# Reshaping a minibinder against an MrpH-type adhesin domain

The target was a fimbrial adhesin MrpH C-terminal domain-containing protein from Luteibacter sp. 329MFSha. Its site consisted mainly of β-strands, with adjoining loops and a short helix.

Target sequence: MGQSLCYGGRNEDGDAGKFVNGTCTTLESEKPPVICTVASATVPHGDLTVPAVAGNVKSVAVRVTCTGGAAVVRVRAVRSASNPTATLPLRSDSSVTSHLTVNGSDGASGALVSVGANQAVDVTLTSTLSANAPAAGNLLGNAVMIVDVQ

Starting binder, 72 residues: DEVVERFRANGLEVVEDIRDGNRRRITVRFPNGAEETIDNNEYDENGRLIRDRIDNILLFPVTVTVKLKDDQ

Backbone model:
């Protein structure tokens, strides 16, 4: 199985030198690169009264789709890539926080998932709320899922 | 640039792409306005890059929401 064409990130003089920064696609590889995608996800806990917040759990399925070959991926769900904790504040005073898990594993550690060639697999993203004297209002936290091909 | 194209194909905007020697740091923006910064950050004891995190990961936005109501 051959390699892809050498184009794109090469300098414009047409001599990219194989395998320079971002120029040629993985020409050192004899097999296609594994590419995984996930759609954005929302975990909606819905309408909750103040007493019902702490301990509330909501799960959604997140579909991981990989092409190019079979892969093992680590799927994490964290506050941010630069602060990769599984605890996500939903309010700036941290009166409501979410703890994220993936397939039951802490979101910061993540879960290993095997995805077959050109296949998809669902992982379960779970949010468990903690609260300390929260006031009413609409709460929103932005987090990130990180898919790391092993 | 294959990395940039991969992020853009997943709906991310590349807002900063900084290169310093063999180090690369990319900042992406999700459609919801959040930004994330990643770098290729596994180096051996001699400073050689042994794992390029940017080449091996993808980032996807997650939003957690609650409508918190007064007790009815």
């Amino acid at each position: 199985m051959g390699q892809s064409l050498c184009y794109g990130g090469r300098n414009e003089d047409g001599d990219a030198g194989k395998f320079v920064n971002g120029t040629c696609t993985t020409l050192e590889s004899e097999k296609p690169p594994v590419i995984c995608t996930v759609a954005s996800a929302t975990v909606p806990h819905g309408d909750l009264t103040v007493p019902a917040v702490a301990g509330n759990v909501k799960s959604v399925a997140v579909r991981v789709t990989c092409t190019g070959g079979a892969a093992v991926v680590r799927v994490r769900a964290v506050r941010s890539a630069s602060n990769p904790t599984a605890t996500l504040p939903l309010r700036s005073d941290s009166s409501v926080t979410s703890h994220l898990t993936v397939n039951g594993s802490d979101g910061a550690s993540g879960a290993l998932v095997s995805v077959g060639a050109n296949q998809a697999v669902d992982v379960t993203l779970t949010s468990t709320l903690s609260a300390n004297a929260p006031a009413a209002g609409n709460l929103l936290g932005n987090a990130v899922m990180i898919v790391d091909v092993q | 640039d294959e990395v940039v194209e991969r992020f853009r194909a997943n709906g991310l905007e590349v807002v900063e792409d900084i290169r310093d020697g063999n180090r690369r740091r990319i900042t992406v923006r999700f459609p919801n306005g959040a930004e994330e910064t990643i770098d290729n950050n596994e180096y051996d004891e001699n400073g050689r890059l042994i794992r390029d995190r940017i080449d091996n990961i993808l980032l996807f936005p997650v939003t957690v929401t609650v409508k918190l109501k007064d007790d009815q």

All structures and effects described here came from a prediction model, and real binding may differ.

In the starting design, binder residues 57–69 formed a long strand, hydrogen-bonded through its backbone to target segments A41–V50 and G137–V147. Each variant was built on the best design so far, called the working design.

## N56R/L58M

Following N56R/L58M, the complex showed improved predicted binding. Binder loop position 56 kept its backbone hydrogen bond to target V149, and strand position 58 kept its bond to target V147. These unchanged contacts did not explain the gain. The variant became the working design.

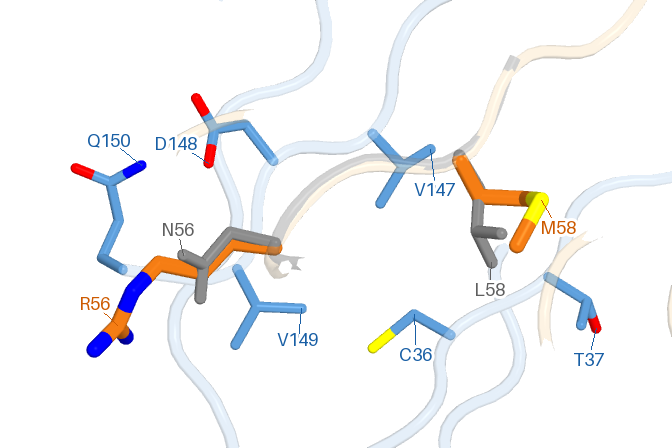
N56R/L58M near target V147 and V149, with old side chains gray, new ones orange and target residues blue. Dashes in these pictures mark polar contacts in a single prediction; the discussion ignores those that don't recur across predictions.

## E36A/L68V

The affinity of E36A/L68V was estimated to be lower than that of the working design. E36 had rested against target S80 and V144 and hydrogen-bonded to the A81 backbone, whereas alanine only grazed V144. Late in the binder's long strand, the shorter V68 met target L139 but lost T49 and P134. Either loss of reach could have been responsible.

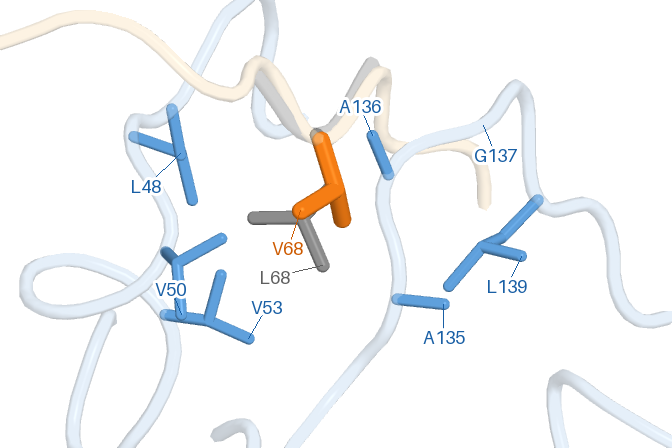
L68V among target V50, V53, A136 and L139.

## F60L/P61L

Assessed computationally, F60L/P61L looked like an upgrade. Leucine at strand position 60 retained target V38 and exchanged T37 and V147 for A39, S40 and M145. L61 lay against target N142 instead of S40. Proline generally fits β-strands poorly, so its removal may have helped, although neither change was tested alone. Both were carried forward.

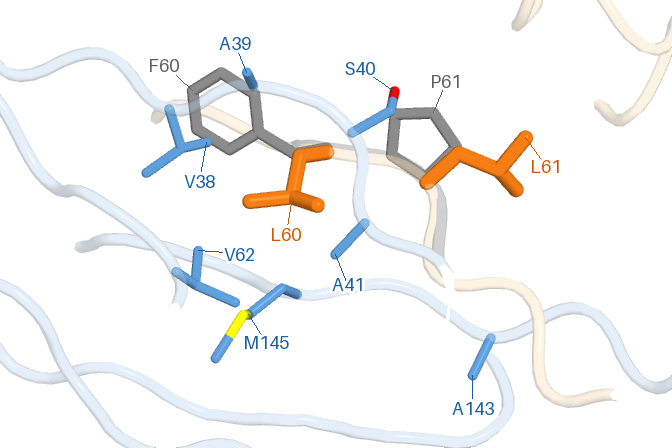
F60L/P61L beside target V38, A39, S40 and M145.

## N10Q/V66A

Following N10Q/V66A, predicted binding was severely impaired. In the binder's first helix, N10 had hydrogen-bonded to the backbone of target V38, while the longer glutamine found no stable partner. V66 had occupied a pocket formed by target H45, L48, L129 and L139, of which alanine reached only L139. The cost could not be divided between the two changes.

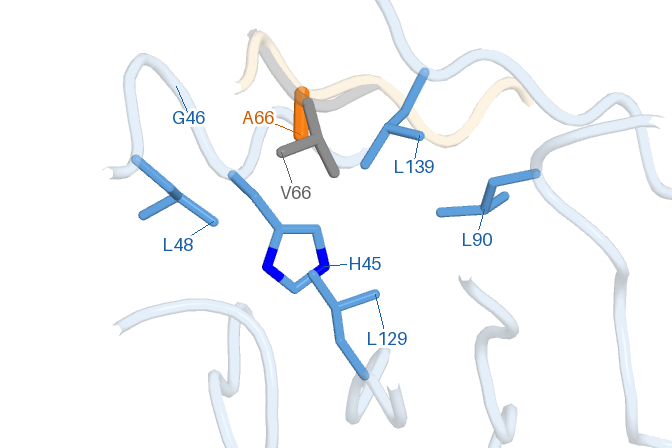
V66A facing target H45, L48, L129 and L139.

## N10H/V62K/V64W/L68W

The N10H/V62K/V64W/L68W variant was expected to bind far more weakly, and the model could not place it reliably. Besides N10, it replaced aliphatic residues along one face of the strand: V62 against target L125, A143 and M145, V64 against V43, L88 and L90, and L68 near V50 and V53. A buried charge and bulky indole rings plausibly suited this nonpolar groove poorly.

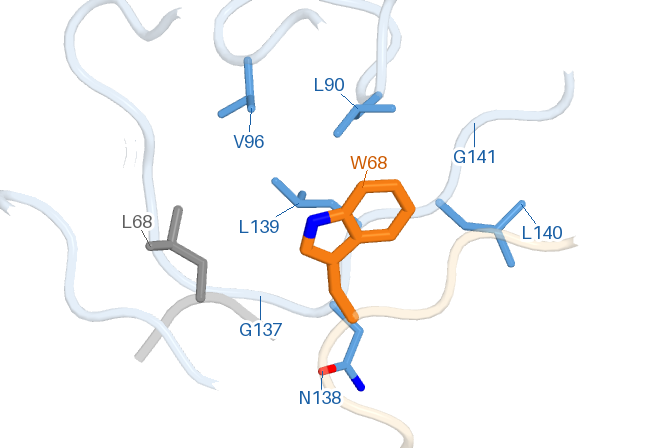
L68W near target L90, V96 and L139, with the variant laid onto the earlier design's pose.

## N40F/D55E/L61Y/T63I

In the model, N40F/D55E/L61Y/T63I looked like a large step down. Phenylalanine could not reproduce the hydrogen bond from binder loop residue N40 to target D148, and isoleucine lacked the hydroxyl through which T63 had bonded to target N142. Y61 shifted from target N142 to S40, while E55 only brushed target P33. The lost polar bonds offered a likely explanation.

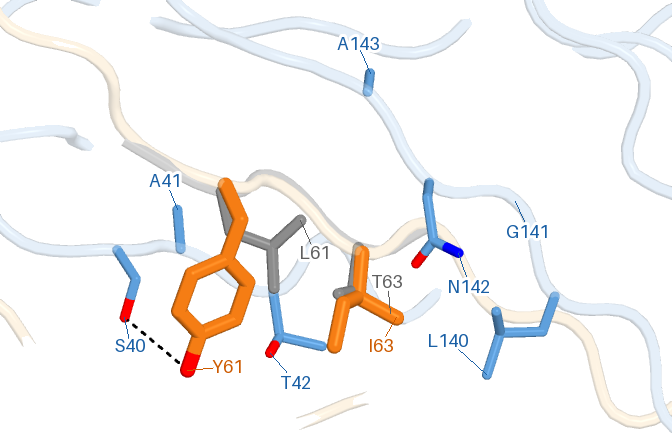
L61Y/T63I beside target S40, A41, L140 and N142.

## N10V/N40H/T65S/L68R

After N10V/N40H/T65S/L68R, the complex showed much poorer predicted binding and a shifted pose. V10 and H40 lost the hydrogen bonds their asparagines had made, and charged R68 made only glancing contact with the hydrophobic patch that had held leucine. The backbone at position 65 paired with target G46 and L48 instead of V43 and H45, suggesting that the strand had slipped out of register.

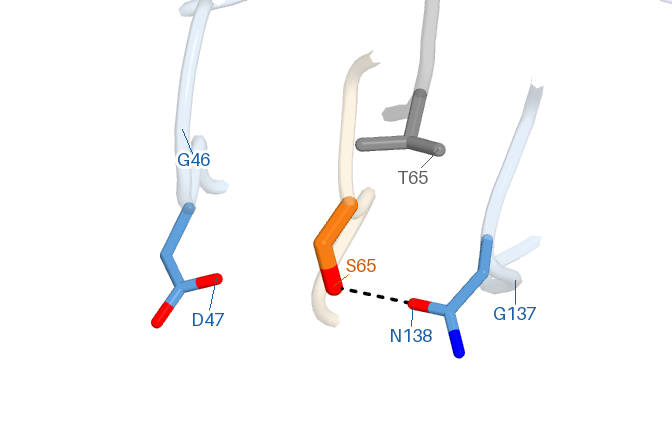
T65S near target G46, D47 and N138, with the old binder laid onto the new pose.

## R6Y/N32D/M58A/L60F

Affinity for R6Y/N32D/M58A/L60F was estimated to be far below that of the working design, and no dependable binding arrangement emerged. Helix residue R6 had leaned on target I35, loop residue N32 had skimmed target N142, and positions 58 and 60 had paired with target V147 and M145. The starting design had accommodated F60, so that residue alone seemed an unlikely cause.

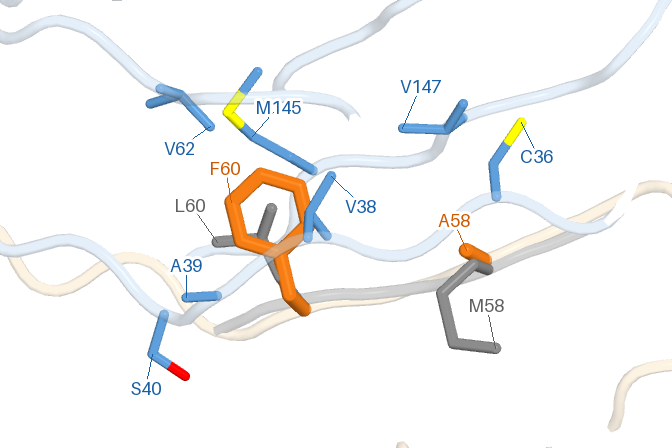
M58A/L60F near target C36, V38, M145 and V147.

## F30L/V66I

On computation, F30L/V66I looked about even with the working design. Isoleucine kept the pocket contacts of V66 and also reached target L90, while leucine in the binder's second strand largely gave up the contact between F30 and target V144. The effects may have cancelled, or both may have been small. The variant was not adopted.

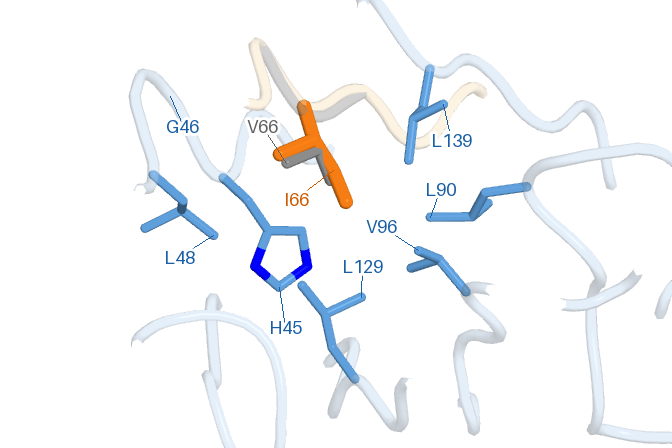
V66I among target H45, L48, L90, L129 and L139.

## R6W/D55S/V64T/K69M

Following R6W/D55S/V64T/K69M, modelled binding fell sharply. Threonine resembles valine in shape, but T64 brought a hydroxyl into a nonpolar pocket and lost target V43 and L88, retaining L90. M69 stayed beside target D47 without a complementary charge. W6 added contact with target T37, and S55 remained unengaged. Polarity at 64 was one plausible cause.

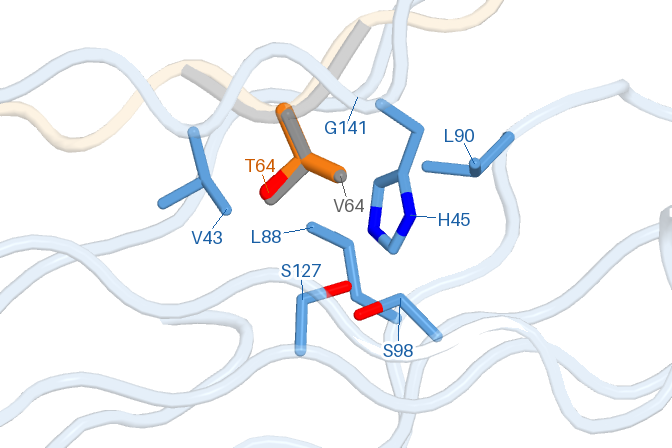
V64T facing target V43, L88 and L90.

## R6M/M58F/V62F/K67S

The estimated affinity of R6M/M58F/V62F/K67S was much lower than that of the working design. F62 extended to further target residues, including A77 and L100, F58 met I35, C36 and V149, and S67 hydrogen-bonded to N138. However, M6 left target I35, and binder N10, F30 and N40 lost their contacts. The rings may have gained surface while displacing the rest of the binder.

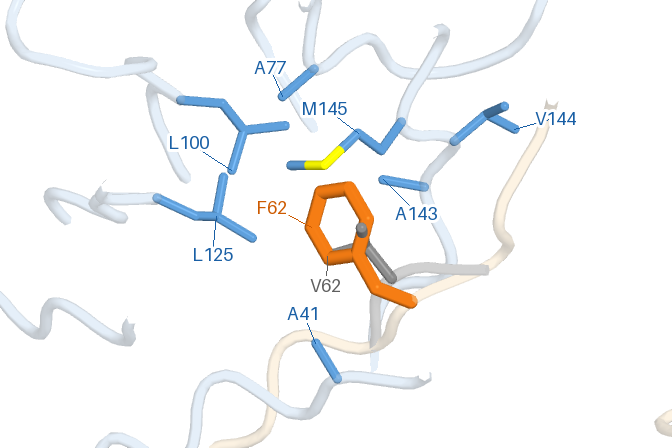
V62F among target A77, L100, L125 and M145.

## R56K/K69L

By prediction, R56K/K69L was a downgrade. In the working design, R56 now lay along target V149 and hydrogen-bonded to the Q150 backbone. Lysine kept only the backbone pairing with V149, suggesting that the longer arginine offered more than charge. L69 added contact with target L48 but put an uncharged side chain beside acidic D47.

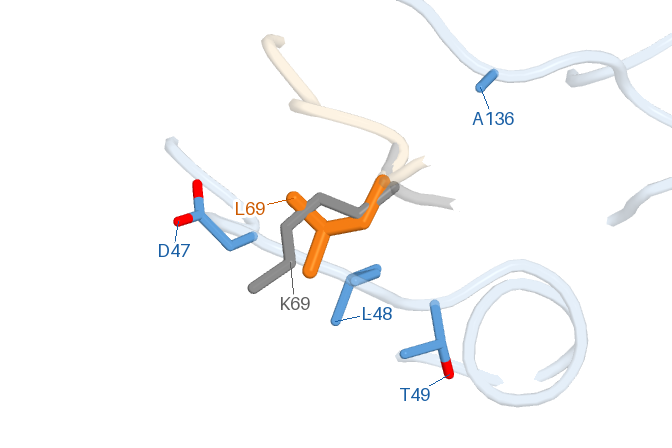
K69L beside target D47, L48 and T49.

## L59F/L61V/K67R/K69M

With L59F/L61V/K67R/K69M, the complex showed greatly impaired predicted binding. F59 spread from target V144 onto A81 and I146, while R67 and M69 preserved the contacts of the lysines. V61 lost the backbone bond to target A41, and binder N10 and N40 lost their hydrogen bonds. Those losses may have outweighed the added aromatic surface.

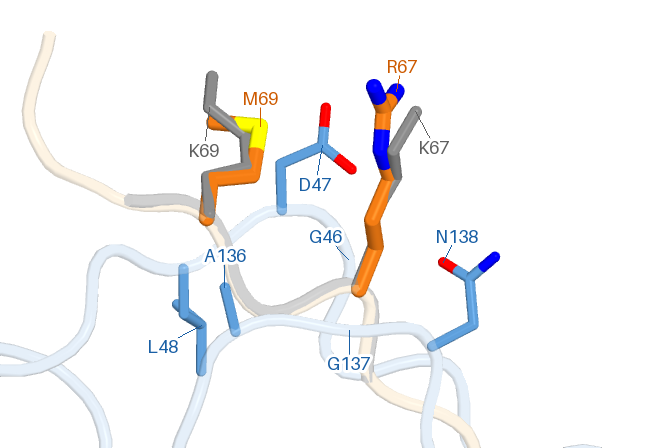
K67R/K69M near target G46, D47 and L48.

## E36K/L61A

The E36K/L61A variant's affinity was estimated to be far lower, and its position on the target was uncertain. Lysine reversed the charge of a residue that had bonded to the target A81 backbone, and alanine removed most of the side chain that had covered target N142. Either change might have unsettled the interface.

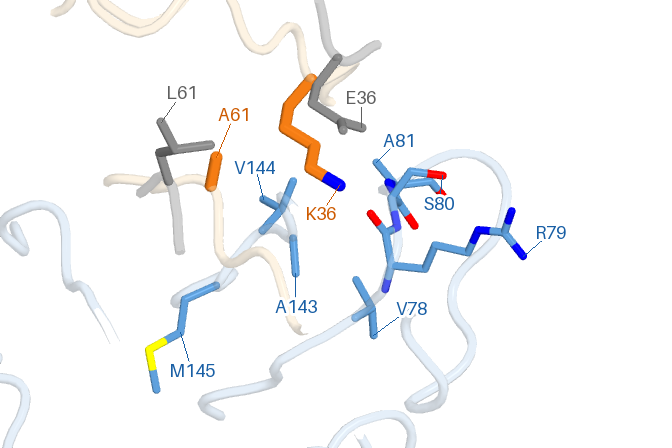
E36K/L61A near target R79, S80, A81 and V144, with the variant laid onto the earlier design's pose.

## L61K/V66A

Evaluated in the model, L61K/V66A looked like a step backward. K61 still touched target N142 but lost the backbone bond to A41. A66 again retained only L139 from its target pocket. This variant shared V66A with N10Q/V66A yet suffered less, suggesting that the accompanying change mattered.

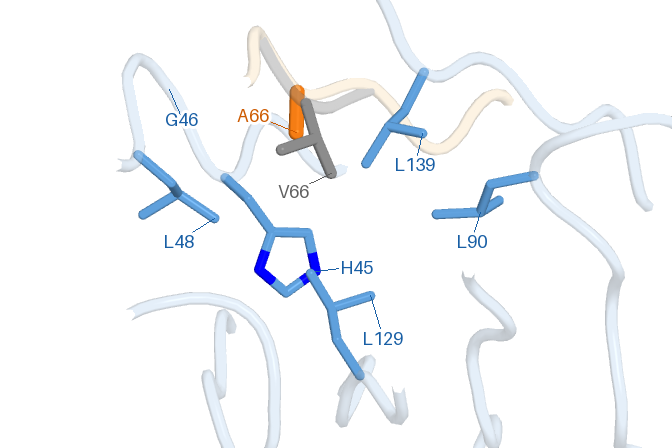
V66A with target H45, L48, L129 and L139.

## P31A/L49Y/L60Q/V66A

Following P31A/L49Y/L60Q/V66A, predicted binding improved. Binder loop positions 31 and 49 made no lasting target contact before or after. Q60 kept target V38, A39 and S40 and the backbone bond to M145, though its side chain left M145. A66 again touched only L139. Elsewhere, binder I38 gained contact with target A81 and I146, and N10 with target T37.

The loop changes may have adjusted how the binder's body sat, but no single change could be credited. A full pocket at 66 was evidently not essential in this combination. The variant became the working design.

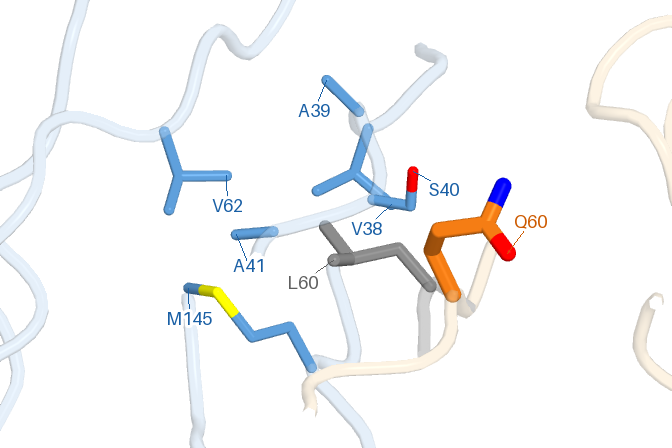
L60Q beside target V38, A39, S40 and M145.

## E36H/R56H

The affinity of E36H/R56H was estimated to be below that of the new working design. H36 retained target S80 and V144 but lost the hydrogen bond to A81. H56 kept its backbone pairing with target V149 but lost the side-chain contact there and the bond to Q150. The compact rings apparently could not reproduce the reach and bonding of glutamate and arginine.

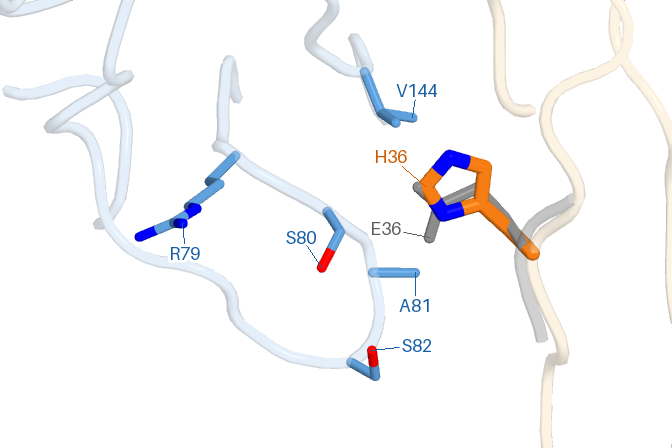
E36H near target S80, A81 and V144.

## D55P/L59I

Computationally, D55P/L59I looked like a downgrade. Loop position 55 stayed clear of the target, and I59 added target V144 to its contact with I146. However, binder I38 lost target A81 and I146, and N40 lost D148. A stiffer loop or a β-branched strand residue may have disturbed these supporting contacts.

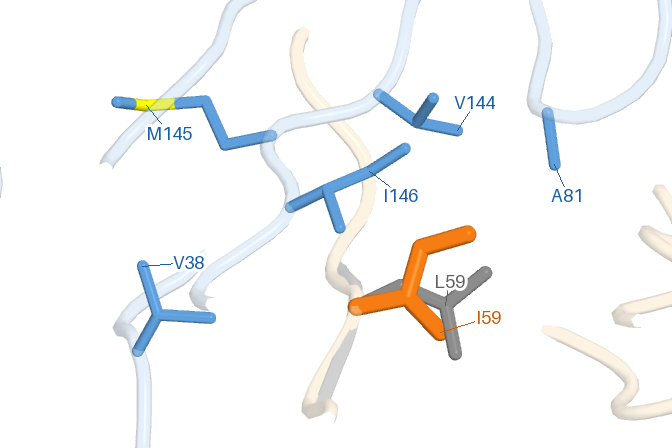
L59I beside target A81, V144 and I146.

## A66F/D70I

After A66F/D70I, the complex showed far weaker predicted binding. F66 recovered the former valine contacts and also reached target V53, L90 and V96, while I70, just past the strand, settled against target A136. Binder I38 and N40 again lost their contacts. The ring may have overfilled a pocket that had accommodated smaller residues, although the loss of charge at 70 could also have contributed.

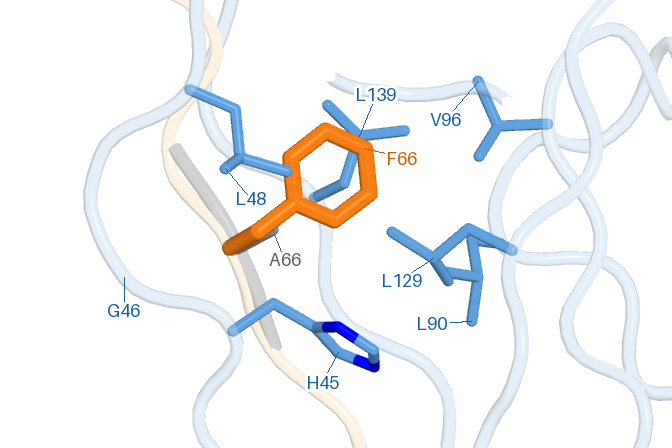
A66F among target H45, L48, L90, V96 and L129.

## The final design and the target's preferences

The best design overall carried P31A/L49Y/N56R/L58M/F60Q/P61L/V66A relative to the start. It was predicted to bind far better than the starting design, with a confidently modelled interface.

Final sequence: DEVVERFRANGLEVVEDIRDGNRRRITVRFANGAEETIDNNEYDENGRYIRDRIDRIMLQLVTVTAKLKDDQ

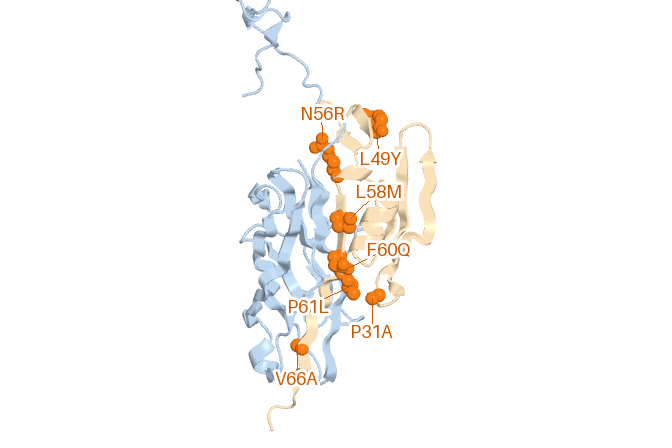
The final complex, with the target pale blue, the binder pale orange and side chains that differ from the start as orange spheres.

The predictions favored a binder that held residues 56–69 in register between the target's strands, with aliphatic side chains facing the groove: valine at 62 and 64 and leucine at 68. Position 66 accommodated alanine, valine or isoleucine, depending on the other changes. The best design also had glutamine at 60, leucine at 61 and lysine at 69 beside target D47.

Around that core, the predictions favored polar side chains able to reach specific target partners: N10 to the V38 backbone, E36 to the A81 backbone, N40 to D148, R56 to the Q150 backbone and T63 to N142. Because changes always came in groups, these individual preferences remained inferences. The features to avoid were aromatic bulk at 62, 64, 66 or 68, polarity or charge at 62, 64 or 68, and extra local contact gained at the expense of the surrounding hydrogen bonds.